Interviewer: What is the starting design, and how does it sit? It is an antibody Fv against a GIY-YIG nuclease family protein from Spongiibacteraceae, possibly just one domain.

The target: MTTDTRPWWVYVLLCRDGRTYTGMALNVEARYEAHLSGRGSLFTRINKPVCIVGARQFNTRTEAHREELALKKAGRYWVRRWCRTNPYTQLSSS

The starting Fv: VH: QVQLQQPGAELVKPGASVKLSCKASGYTFTDYAMHWVKQRPGRGLEWIGRIFPDDGDTKYNEKFKSKATLTVDKPSSTAYMQLSSLTSEDSAVYYCARRFRASPPAMGYWGQGTTVTVSS VL: QAVVTQESALTTSPGETVTLTCRSSTGDVAEWGYANWVQEKPDHLFTGLIGGTSNRFPGVPARFSGSLIGNKAALTITGAQTEDEAIYFCALFYDNIWVFGGGTKLTVL

Designer: It has no reliable predicted placement on the target. Every structure and outcome here is computed, and none has been measured. Numbering is sequential along each chain. HC and LC mark the binder's heavy and light chains, and unmarked residues in contacts are the target's. The parent sequence is the best design so far.

Interviewer: Does HC serine 103 to proline, with LC phenylalanine 93 to tryptophan, bind better or worse?

Designer: Worse, by prediction. These mutations stiffen CDR-H3 and enlarge a ring in CDR-L3, but neither design settles on the target, so contacts offer no explanation.

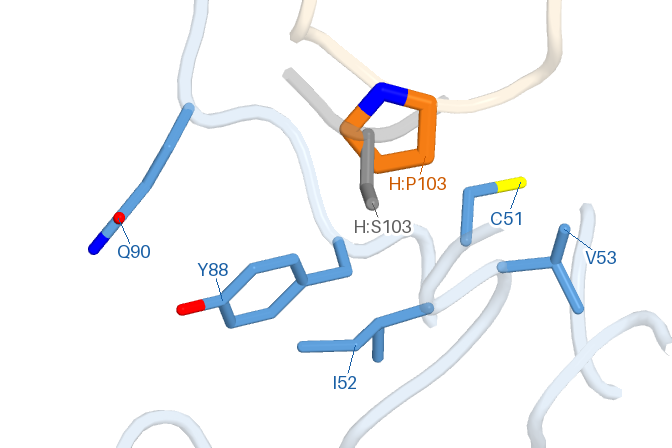
HC serine 103 to proline near target Cys51, Ile52 and Tyr88, with the old side chain gray, the new one orange and target residues blue. These views use one predicted model apiece and draw its polar contacts as dashes; the text follows the consensus of the predictions, so the two can differ.

Interviewer: Does HC arginine 98 to threonine, with LC glutamate 31 to aspartate, hurt binding?

Designer: Yes, predicted binding suffers. CDR-H3 loses a positive charge and a CDR-L1 acid shortens, again without a dependable pose to interpret.

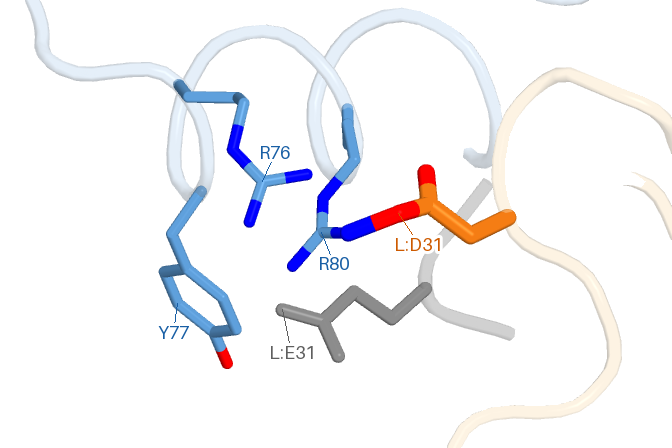
LC glutamate 31 to aspartate, with target Arg76, Tyr77 and Arg80.

Interviewer: Is LC phenylalanine 57 to methionine, with LC asparagine 96 to histidine, likely to be harmful?

Designer: Yes, the prediction is worse. CDR-L2 gives up a ring and CDR-L3 gains one, but the placement remains too uncertain to say why.

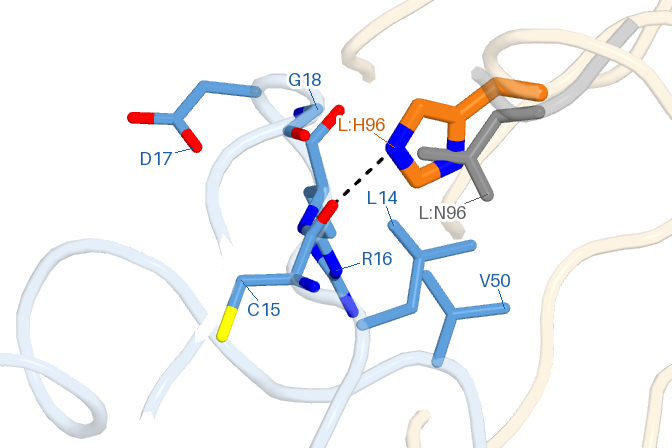
LC asparagine 96 to histidine, with target Leu14, Arg16 and Gly18.

Interviewer: Could HC phenylalanine 100 to tyrosine, with HC serine 103 to tyrosine, cost some grip?

Designer: Yes, the modelled grip loosens. The added CDR-H3 tyrosines yield no trustworthy pose, so the cause is unclear.

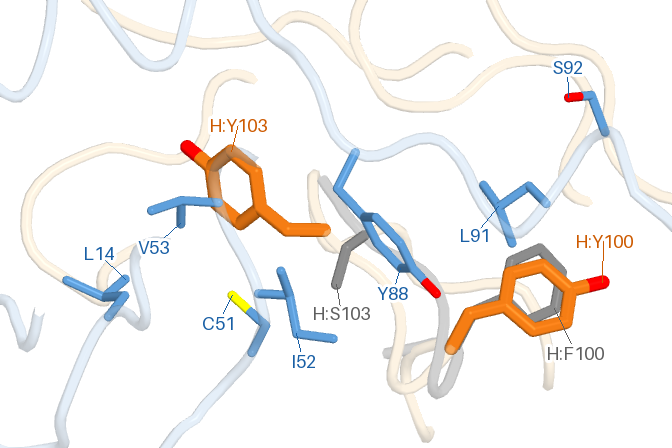
HC serine 103 to tyrosine and phenylalanine 100 to tyrosine, with target Ile52, Tyr88 and Leu91.

Interviewer: True or false: HC aspartate 54 to serine, with LC asparagine 96 to valine, costs binding.

Designer: False; it gains predicted binding, and a defined pose emerges. LC Val96 in CDR-L3 packs against Leu14 and Arg16, while HC Ser54 in CDR-H2 only grazes Arg16 and Lys48. Valine plausibly suits the leucine and arginine's hydrocarbon stem, though either mutation could be responsible. This becomes the parent sequence.

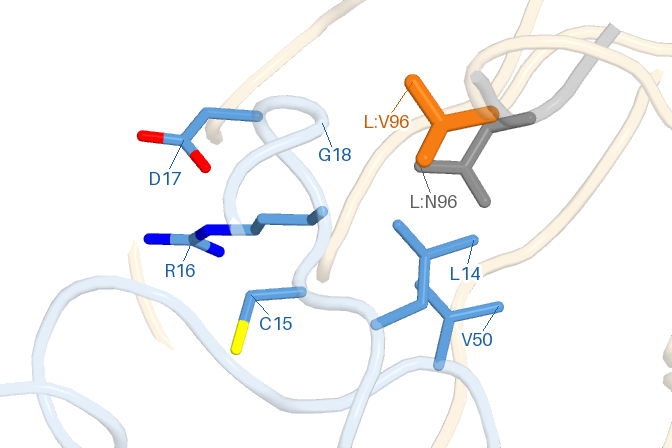
LC asparagine 96 to valine, with target Leu14, Arg16 and Gly18.

Interviewer: How does HC serine 103 to methionine, with LC tyrosine 34 to arginine, compare?

Designer: Predicted binding drops sharply, and the pose becomes unreliable. In the parent sequence, HC Ser103 rests on Ile52 and hydrogen-bonds to the backbone there and at Gln90. LC Tyr34 in CDR-L1 covers Val53. A charge may suit that hydrophobic strand residue poorly, but the mutations aren't separated.

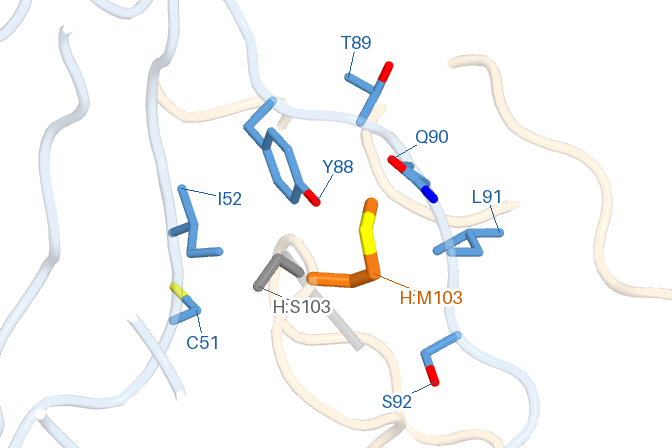
HC serine 103 to methionine, with target Ile52, Tyr88 and Gln90.

Interviewer: Before I order HC serine 103 to arginine, with LC asparagine 55 to glutamine, does it hurt?

Designer: Yes, computed binding suffers. HC Arg103 loses serine's hydrogen bonds and only brushes Ile52 and the loop around Gln90. LC Gln55 in CDR-L2 keeps its contact with Thr89 and Leu91, which suggests the arginine is the poorer fit.

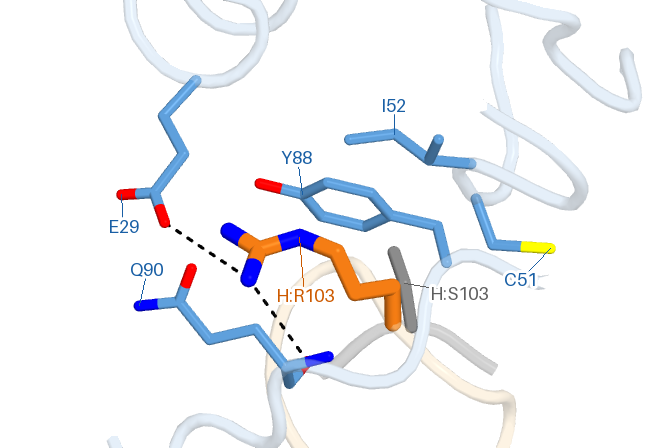
HC serine 103 to arginine, with target Glu29, Ile52 and Gln90.

Interviewer: Is HC serine 103 to phenylalanine, with LC tryptophan 32 to glutamate, likely to do harm?

Designer: Yes, it is predicted to. HC Phe103 bonds to Ile52 through its backbone and meets Val53, Pro87 and Tyr88. But LC Trp32 in CDR-L1 spans Thr20, Val53, Arg80 and Cys83, whereas glutamate offers only a backbone hydrogen bond to Arg80. Losing that broad ring may outweigh the new packing.

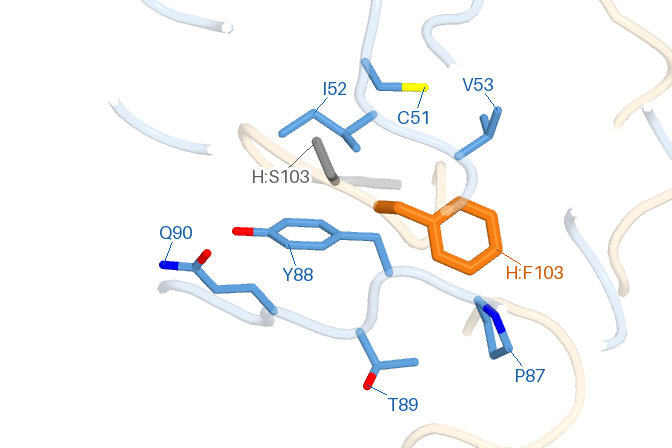
HC serine 103 to phenylalanine, with target Ile52, Val53, Pro87 and Tyr88.

Interviewer: Could HC arginine 101 to leucine, with LC aspartate 95 to glycine, weaken the hold?

Designer: Yes, greatly, in the model, and no clear pose survives. HC Arg101 in CDR-H3 forms salt bridges with helix residues Glu29 and Glu33, and LC Asp95 in CDR-L3 pairs with Arg76. Neither replacement is charged, a likely reason for the loss.

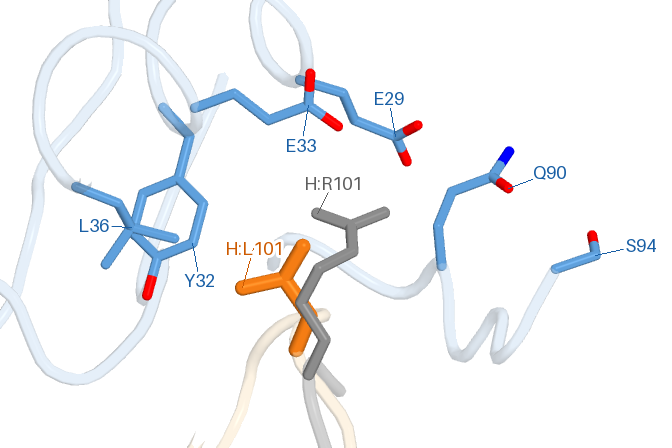
HC arginine 101 to leucine, with target Glu29, Tyr32 and Glu33.

Interviewer: True or false: HC phenylalanine 100 to tyrosine, with HC serine 103 to arginine, loses binding.

Designer: True, as predicted. HC Phe100 lies against Ser92 and Ser93, while tyrosine merely skims Ser92 and Ser94. HC Arg103 reaches Tyr88 but gives up serine's bonds to Ile52 and Gln90. CDR-H3 seems less well seated.

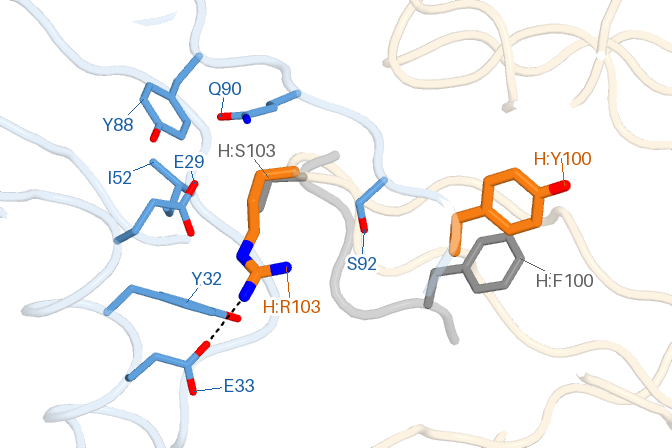
HC serine 103 to arginine and phenylalanine 100 to tyrosine, with target Ile52, Tyr88 and Ser92.

Interviewer: Is HC arginine 101 to asparagine, with HC serine 103 to glycine, better or worse?

Designer: Worse; expected binding drops. HC Asn101 hydrogen-bonds to Ser94 but cannot replace the salt bridges to Glu29 and Glu33. HC Gly103, lacking a side chain, hardly meets Ile52. Both losses could matter.

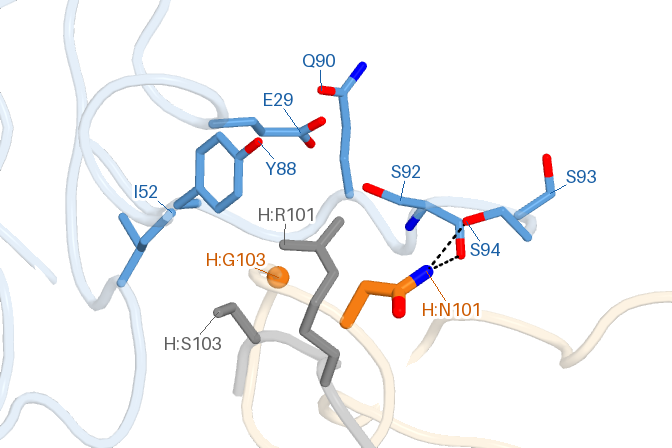
HC arginine 101 to asparagine and serine 103 to glycine, with target Glu29, Ile52 and Ser94.

Interviewer: Does HC phenylalanine 52 to glutamine, with HC proline 105 to phenylalanine, hurt?

Designer: Yes, predicted binding suffers badly, with no credible pose left. HC Phe52 in CDR-H2 leans on Arg16 and Lys48, and HC Pro105 in CDR-H3 on Cys51. Removing the aromatic face, or replacing a compact, rigid proline, could unseat the binder.

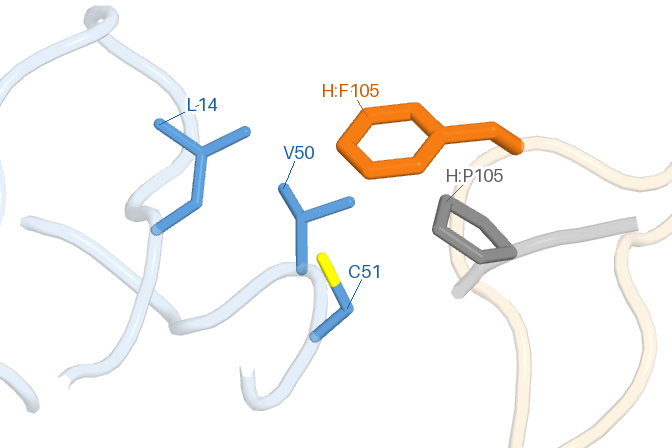
HC proline 105 to phenylalanine, laid onto the parent sequence's pose, with target Leu14, Val50 and Cys51.

Interviewer: Is HC threonine 30 to valine, with LC asparagine 55 to tyrosine, likely to be harmful?

Designer: No, the prediction is about neutral. CDR-H1 loses the backbone hydrogen bond from HC Thr30 to Lys48, LC Tyr55 keeps the packing on Thr89 and Leu91, and LC Asp95 gains a salt bridge to Arg80. These positions look tolerant, unless their effects cancel. The parent sequence stays.

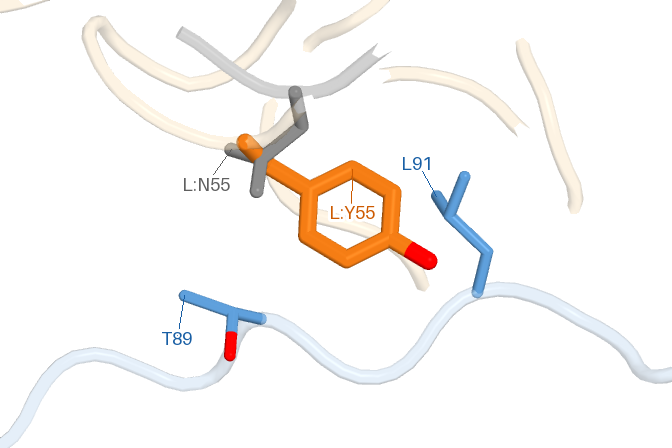
LC asparagine 55 to tyrosine, with target Thr89 and Leu91.

Interviewer: Could HC aspartate 57 to leucine, with HC serine 103 to threonine, cost some grip?

Designer: Yes, the computed grip loosens. HC Thr103 preserves serine's contacts. HC Leu57 in CDR-H2 still touches Arg16 but forfeits the salt bridge, making the missing charge the likelier cause, though contacts with Lys48 also disappear.

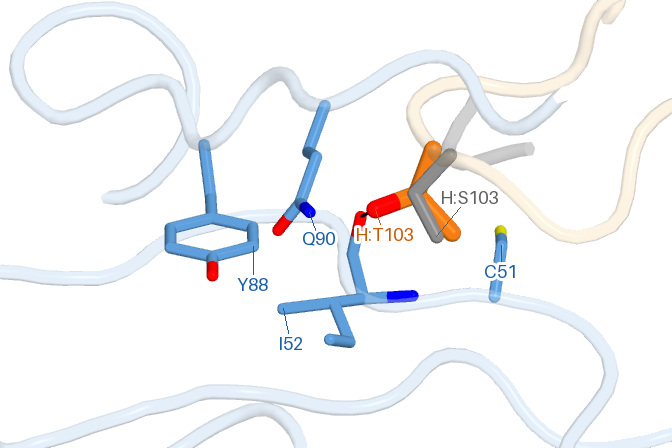
HC serine 103 to threonine, with target Ile52, Tyr88 and Gln90.

Interviewer: True or false: LC glutamate 31 to aspartate, with LC tyrosine 34 to aspartate, costs binding.

Designer: True, predicted binding falls. LC Asp31 retains the salt bridge with Arg80, but LC Asp34 makes no lasting contact where tyrosine covers Val53. That hydrophobic spot probably prefers the ring.

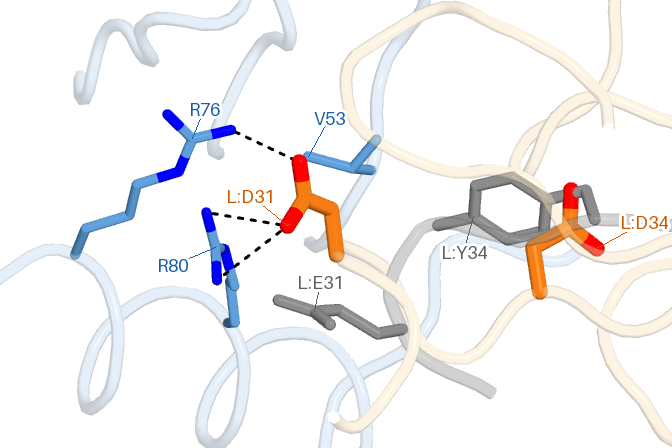
LC glutamate 31 to aspartate and tyrosine 34 to aspartate, with target Val53, Arg76 and Arg80.

Interviewer: Does HC phenylalanine 52 to tyrosine, with HC serine 103 to methionine, bind better or worse?

Designer: Much better, by prediction, and it becomes the parent sequence. HC Met103 gives up serine's hydrogen bond to Ile52, keeps the backbone bond to Gln90, and packs among Tyr32, Cys51, Ile52 and Tyr88. A flexible, nonpolar chain plausibly fills that space well. HC Tyr52 keeps a ring on Arg16, and HC Asp55 takes up Lys48 in a salt bridge. Neither mutation earns sole credit, but methionine's earlier poor showing now points toward its partner, LC Arg34.

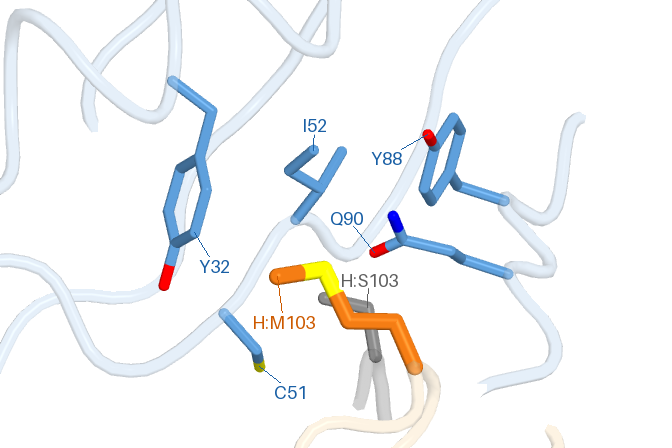
HC serine 103 to methionine, with target Tyr32, Cys51, Ile52 and Tyr88.

Interviewer: Before I order HC phenylalanine 100 to tyrosine, with LC aspartate 95 to phenylalanine, does it hurt?

Designer: Yes, modelled binding suffers heavily. LC Asp95 now pairs with Arg76 and Arg80, whereas phenylalanine just rests against Arg80. HC Tyr100 also loses the packing on Ser93. An uncharged ring seems a poor substitute beside those arginines.

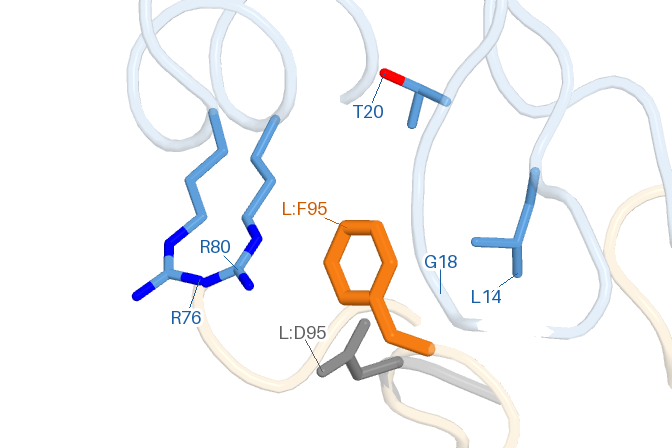
LC aspartate 95 to phenylalanine, with target Arg76 and Arg80.

Interviewer: Is HC proline 104 to valine, with LC aspartate 28 to asparagine, likely to be harmful?

Designer: No, it is predicted to help, and both mutations are kept. HC Val104 in CDR-H3 packs against Tyr88 and Thr89, which proline scarcely reaches. LC Asn28 in CDR-L1 loses aspartate's salt bridge to Arg84. The pose also shifts, with HC Arg101 trading Glu33 for Glu29, so valine's closer packing is only one possible explanation.

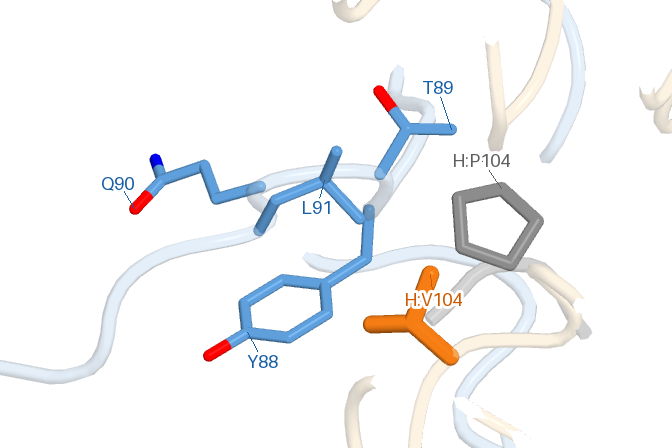
HC proline 104 to valine, with target Tyr88 and Thr89.

Interviewer: Which design is best overall?

Designer: That mutant, with a confident interface and far better predicted binding than the start. It carries HC Tyr52, Ser54, Met103 and Val104, plus LC Asn28 and Val96.

Its sequence: VH: QVQLQQPGAELVKPGASVKLSCKASGYTFTDYAMHWVKQRPGRGLEWIGRIYPSDGDTKYNEKFKSKATLTVDKPSSTAYMQLSSLTSEDSAVYYCARRFRAMVPAMGYWGQGTTVTVSS VL: QAVVTQESALTTSPGETVTLTCRSSTGNVAEWGYANWVQEKPDHLFTGLIGGTSNRFPGVPARFSGSLIGNKAALTITGAQTEDEAIYFCALFYDVIWVFGGGTKLTVL

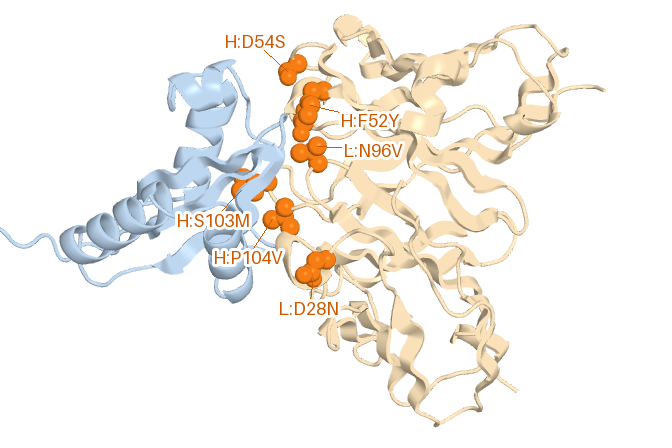
The whole final complex, with the target pale blue, the binder pale orange and side chains that differ from the start as orange spheres.

Interviewer: What does this target want from a binder?

Designer: The predictions favor a nonpolar center bordered by matched charges, though the paired mutations make each assignment an inference. In CDR-H3, they favor flexible methionine at HC 103 against Tyr32 and Ile52, valine at HC 104 against Tyr88 and Thr89, and compact proline at HC 105 on Cys51. They favor rings at LC 32 and 34 over Val53 and at HC 52 against Arg16, with valine at LC 96 on Leu14.

For charges, they favor arginine at HC 101 facing Glu29, acids at HC 55 and 57 facing Arg16, and acids at LC 31 and 95 facing Arg80. They disfavor neutralizing HC 57, HC 101 or LC 95, replacing the CDR-L1 rings with charges, and putting arginine at HC 103 or tyrosine at HC 100.